A site built largely from loops poses an awkward chemical problem: a binder must cover scattered nonpolar side chains while accommodating the backbone groups and charges between them. Here the site belongs to a phage gp6-like head-tail connector protein from Burkholderiaceae, and the binder is an 80-residue minibinder with two helices.

Target sequence: MSIIKLEVVKQDLRVIHNADDEMLQRHLDASEREAIHFMNLTELPVLDAQSSDPQALEVEPDVVAAVTILVRSKYEAASASDIDALRRSAESLLMPYRVGLGV

Starting binder sequence: SEALREAGERNTRFKQALIRESEEAIEKAERKFLEALGSGNFSEAAEWRDMAAWVRYIHFQRKLNFERFKRRLARKLAAQ

Backbone model:
């Protein structure tokens, strides 16, 4: 289960059918964990991850964009080089939120 | 609501900590640059100059993200 709604991701990927929903949800779950790991966080940066209030669960727009890129890499990418390029693009969006710059 | 206010305060502290981290990283990189330059280690100095530029970019992005976050939070609190 994910904080970002599957329908948001499907709209960005232009997936208008429901046939791949279970697979896309697994990719979304994995992509959220990958983003969290890259940022060295324990959860996505939202106002309150335990709230039922949609406004409190709002994920930073740049983070939503990055997670969607990661889902695209899992759903559409045909080669290892395509996957690497998409991952680097997602990481560029996530870097400002990463704890520990290593300097 | 009180829950939203508390979550906003927690997020504010987190983003301020990120800004402090990048500020400290800039100071370190610039200090290392000057030390390398003063010792005649010009290749090392160039590396620290590049590092400082990269951290300044991240720091600027963190400050921009914080300003956007503050505006979003203010809108959410006003809607209650």

All structures and changes in binding are computed by a model, not measured. Each trial mutates the baseline, the best design so far.

## Trial 1: N11L

Problem: What does N11L, in the binder's first helix, do?

Solution: It gives a better predicted binder and becomes the baseline. Asn11 hydrogen-bonds to the backbone of target Val46 and Leu47. Leucine gives up those bonds, keeps the packing against Leu47 and adds target Pro45 and Glu60. The broader packing apparently outweighs the lost bonds.

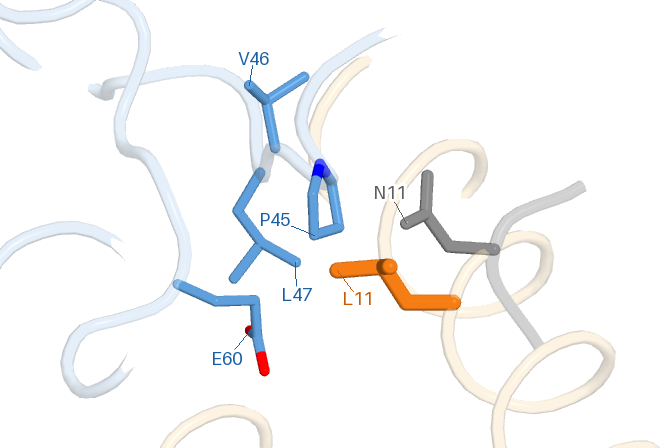
N11L, with the old side chain gray, the new one orange, and target Pro45, Val46, Leu47 and Glu60 blue. Dashes in these pictures mark polar contacts in a single prediction; only those that persist from model to model count as bonds in the text.

## Trial 2: L4R

Problem: How does L4R, near the start of helix 1, fare?

Solution: It is predicted to be neutral, and the baseline stays. Leu4 rests against target Leu47 and Gln50, while arginine only grazes these and Asp48, suggesting that this packing contributes little.

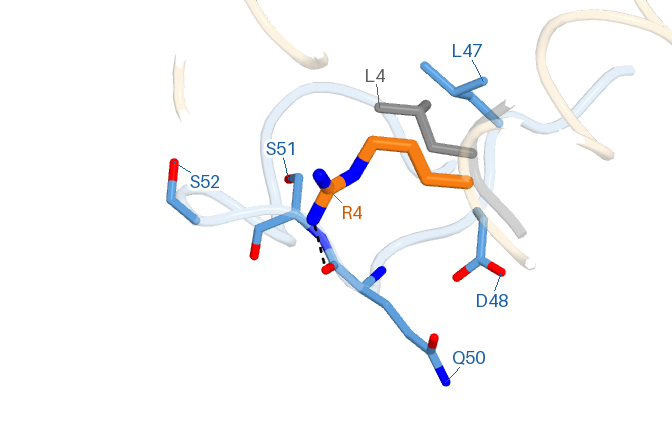
L4R beside target Leu47, Asp48 and Gln50.

## Trial 3: L18E

Problem: What happens when L18E puts an acid in helix 1?

Solution: The predicted loss is large, so Leu18 stays. Leucine lies against target Tyr97 and Val99; with glutamate, the model cannot place the binder reliably. Burying a charge against these side chains is a likely cause.

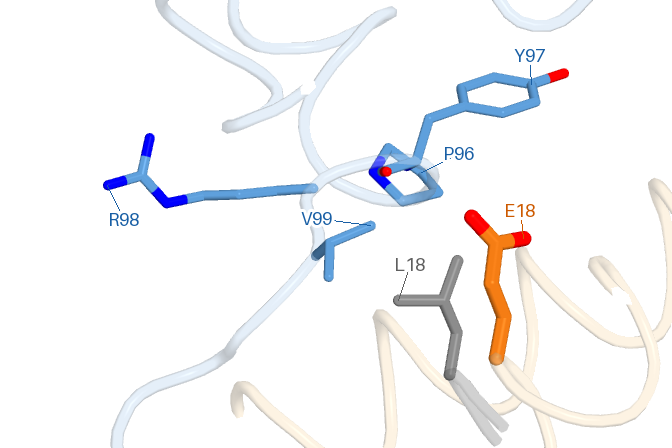
L18E with target Pro96, Tyr97, Arg98 and Val99.

## Trial 4: S22F

Problem: S22F adds an aromatic ring to helix 1. What follows?

Solution: The variant is a poorer predicted binder and is dropped. Phenylalanine packs against target Leu101, which serine scarcely reaches. However, binder Glu21 loses its hydrogen bond and packing with target Gly100, and binder Ile58 loses Leu101. The ring seems to gain its contact by displacing others.

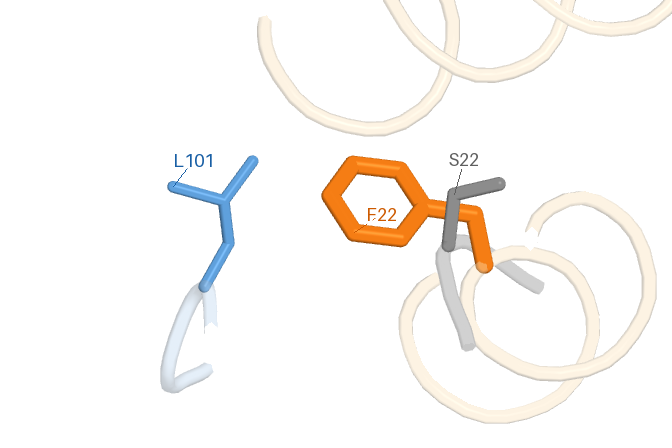
S22F next to target Leu101.

## Trial 5: K15Y and K76H

Problem: What is the joint effect of K15Y in helix 1 and K76H in helix 2?

Solution: The pair is predicted to stabilize the complex, and both join the baseline. Tyr15 replaces a salt bridge to target Glu60 with a hydrogen bond and packs against Glu60 and Tyr97. His76 likewise trades a salt bridge to target Glu58 for a hydrogen bond, still touching Leu47. Binder Phe14 also gains contact with Tyr97. Added aromatic packing may explain the gain, but neither mutation is tested alone.

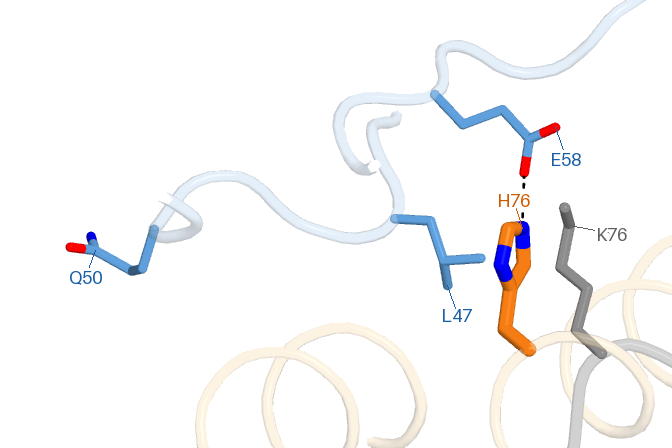
K76H with target Leu47, Gln50 and Glu58.

## Trial 6: E9R

Problem: Does the charge reversal E9R in helix 1 matter?

Solution: Predicted binding is about the same, so Glu9 remains. Neither side chain makes lasting contact with the target, which probably explains the indifference.

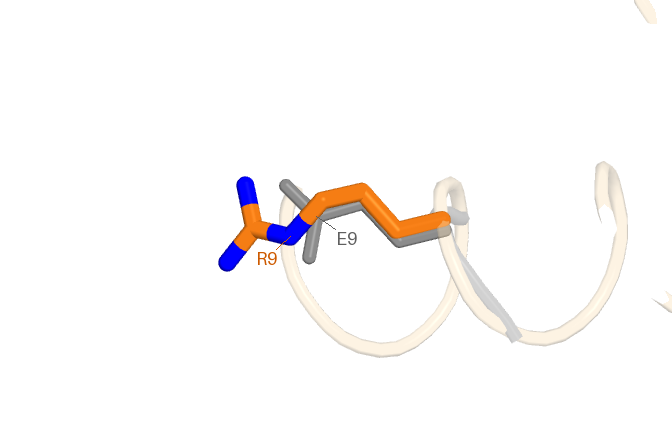
E9R, with no target residue near enough to draw.

## Trial 7: E21V

Problem: What comes of E21V, a nonpolar replacement in helix 1?

Solution: It is predicted to be deleterious and is not kept. Glu21 hydrogen-bonds to the backbone of target Gly100 and Leu101, whereas valine merely brushes Val99. This stretch appears to need a polar group with enough reach to meet its backbone.

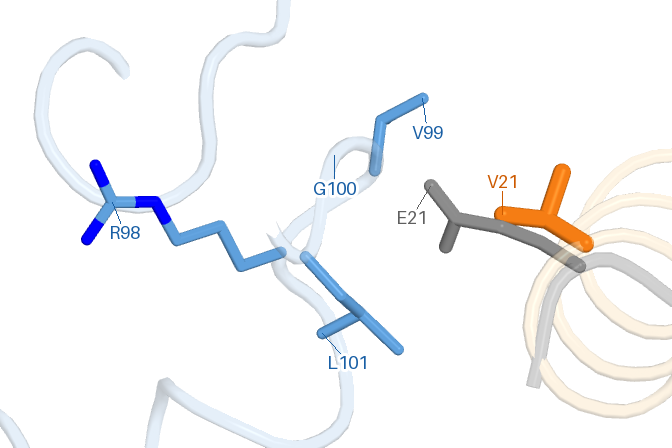
E21V near target Val99, Gly100 and Leu101.

## Trial 8: F14I and V55G

Problem: How do F14I in helix 1 and V55G in helix 2 fare together?

Solution: The variant is far less likely to bind, by the model, and is discarded. Phe14 nestles against target Leu41, Pro45 and Tyr97, while Val55 only skims Leu101 and Val103. No dependable arrangement emerges for the mutant. Losing the ring could leave a gap, and glycine could loosen the helix, but these effects cannot be separated.

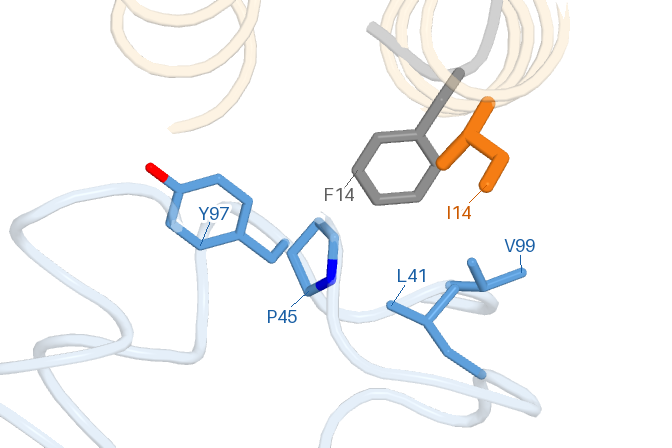
F14I among target Leu41, Pro45, Tyr97 and Val99.

## Trial 9: A7S

Problem: A7S adds a hydroxyl to helix 1. What is the result?

Solution: It brings a predicted gain and enters the baseline. Serine retains alanine's packing with target Leu47 and Asp48 and adds a hydrogen bond to the Asp48 backbone, a plausible source of the benefit. Elsewhere, binder Ala3 and His76 pick up target Asp48 and Ala49, respectively, while binder Arg68 loses a salt bridge to target Asp62.

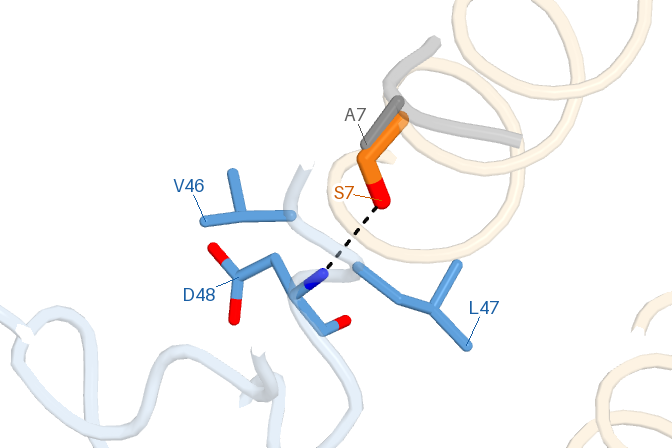
A7S beside target Val46, Leu47 and Asp48.

## Trial 10: L11P

Problem: How does helix 1 respond to L11P?

Solution: The mutation is predicted to destabilize the complex, so Leu11 stays. Leucine covers target Pro45, Val46 and Leu47; proline hardly meets the last two. Binder Ala3, Leu4 and Ser7 also lose packing on this loop, and new contacts elsewhere, including salt bridges, evidently fail to compensate. Proline may distort the helix.

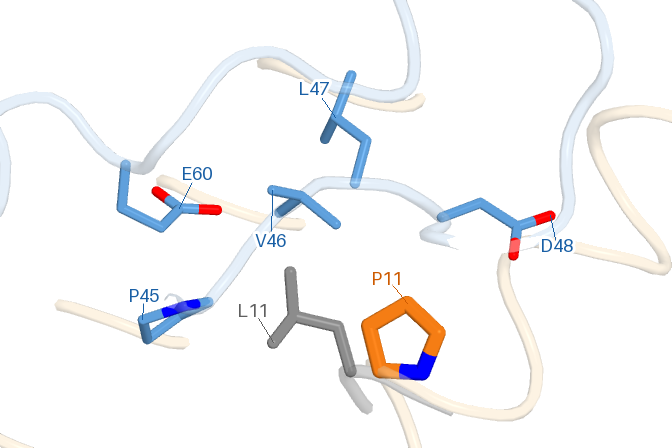
L11P with target Pro45, Val46, Leu47 and Asp48.

## Trial 11: M51Q

Problem: What does the more polar M51Q do in helix 2?

Solution: There is no clear predicted gain or loss, and the baseline stands. Glutamine lies against target Val103 as methionine does, so the contact survives the added polarity.

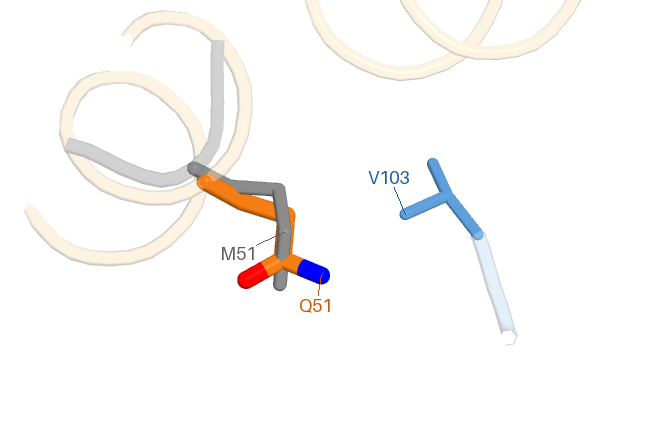
M51Q next to target Val103.

## Trial 12: M51R

Problem: What if M51R places a charge there instead?

Solution: This too is predicted to be neutral, and Met51 remains. Arginine has no persistent contact with target Val103, which suggests that this position's packing is dispensable.

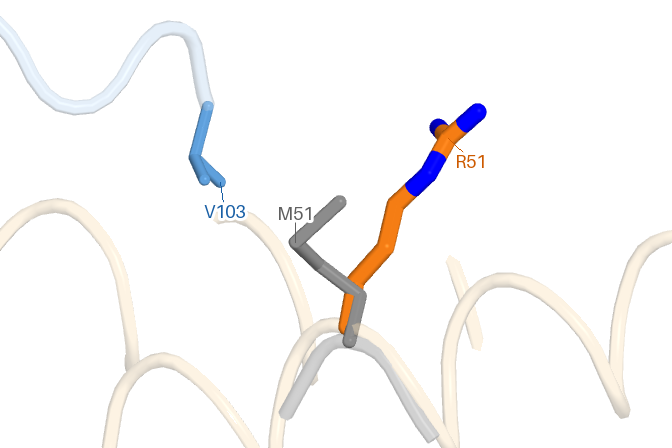
M51R shown with target Val103.

## Trial 13: I58M

Problem: How does I58M, an unbranched replacement in helix 2, compare?

Solution: The variant is about as likely to bind, by the model, so Ile58 stays. Both side chains meet target Met95 and Leu101, and methionine adds Pro96 without evident benefit. Either nonpolar shape seems adequate.

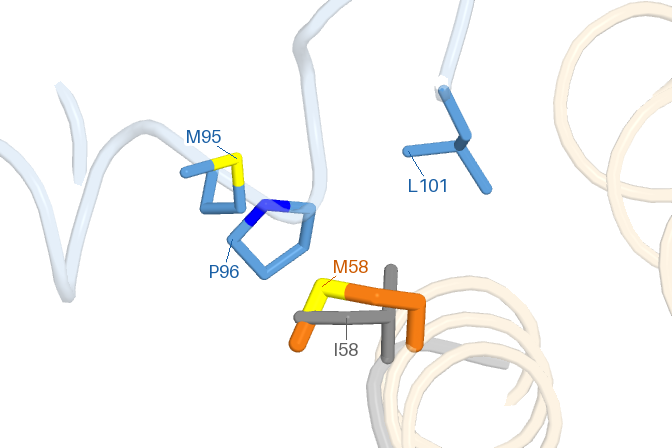
I58M with target Met95, Pro96 and Leu101.

## Trial 14: K28A

Problem: What happens when K28A shortens a side chain in helix 1?

Solution: Predicted binding hardly changes, and Lys28 is retained. Lysine packs against target Val103 and hydrogen-bonds to its backbone, while alanine makes only glancing contact. A bond at the target's chain end may be worth little because water competes for it.

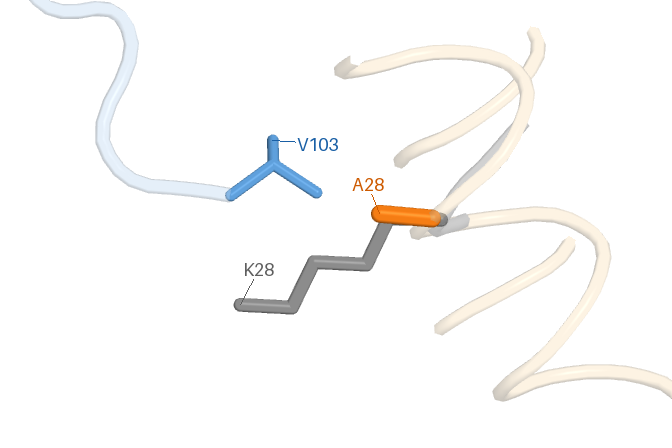
K28A near target Val103.

## Trial 15: I58W and R62W

Problem: What do I58W and R62W do together in helix 2?

Solution: They make a far poorer predicted binder, and neither is kept. Ile58 contacts target Met95 and Leu101; Arg62 packs against target Pro96 and Leu101 and hydrogen-bonds to the Pro96 and Arg98 backbone. The model finds no convincing fit for the tryptophans. Crowding, loss of arginine's bonds, or both could be responsible.

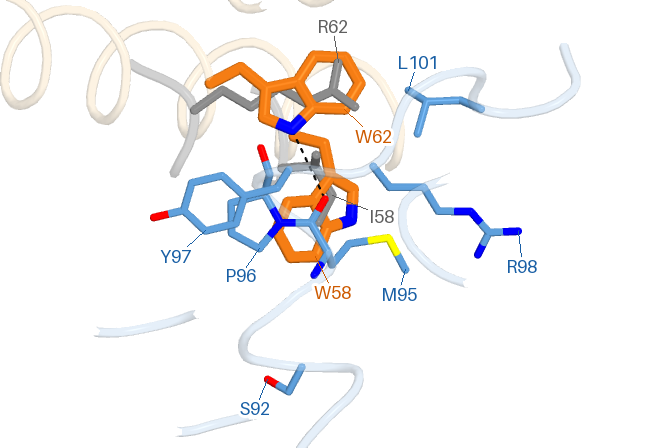
I58W and R62W with target Met95, Pro96, Arg98 and Leu101.

## Trial 16: F60H and H76K

Problem: What follows from pairing F60H with the reversal H76K, both in helix 2?

Solution: The pair is predicted to be neutral, leaving the baseline unchanged. Neither residue at binder position 60 steadily engages the target. Lys76 swaps histidine's hydrogen bond to target Glu58 for a salt bridge and rests on Leu47 instead of Ala49 and Glu58. Binder Arg68 regains its bridge to target Asp62. This hints that Tyr15 matters more than His76 in trial 5, though the other mutations prevent a clean comparison.

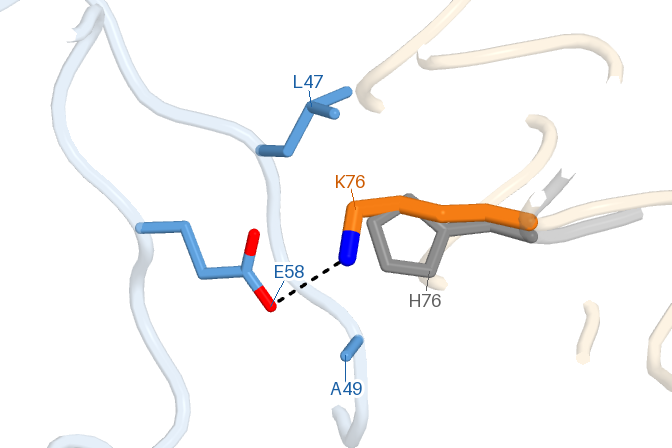
H76K beside target Leu47, Ala49 and Glu58.

## The resulting design

The best design, from trial 9, carries A7S, N11L, K15Y and K76H. It is a far better predicted binder than the start, with a confidently modelled interface.

Final sequence: SEALRESGERLTRFYQALIRESEEAIEKAERKFLEALGSGNFSEAAEWRDMAAWVRYIHFQRKLNFERFKRRLARHLAAQ

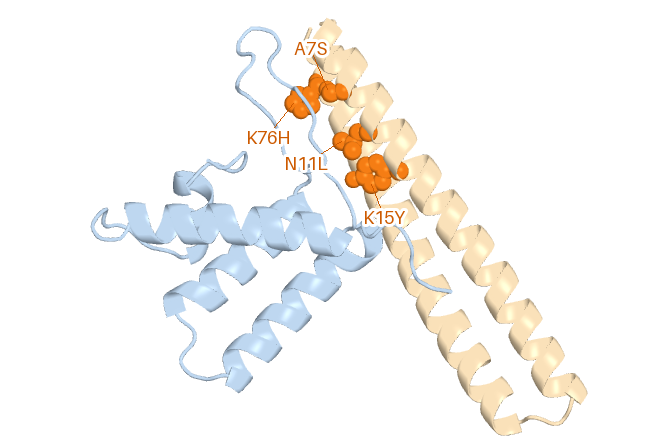
The final complex, with the target pale blue, the binder pale orange and the mutated side chains as orange spheres.

## What this target wants

The predictions favor a nonpolar face on binder helix 1: Leu11 against the target's Pro45 to Leu47 loop, with Phe14 and Leu18 around target Tyr97. Tyr15 joins this cluster, although its benefit is seen only together with His76.

They also favor polar side chains that reach the target's backbone, as binder Ser7 does at Asp48 and Glu21 at Gly100 and Leu101. On helix 2, they support keeping Arg62, another backbone partner, alongside isoleucine or methionine at position 58. Histidine or lysine at position 76 can partner target Glu58. Binder positions 4, 9, 28 and 51 tolerate the replacements tried.

The model disfavors an acid at binder position 18, proline at 11, valine at 21 and a bulky ring at 22, as well as F14I with V55G and paired tryptophans at 58 and 62. An added contact is best judged together with whatever it displaces.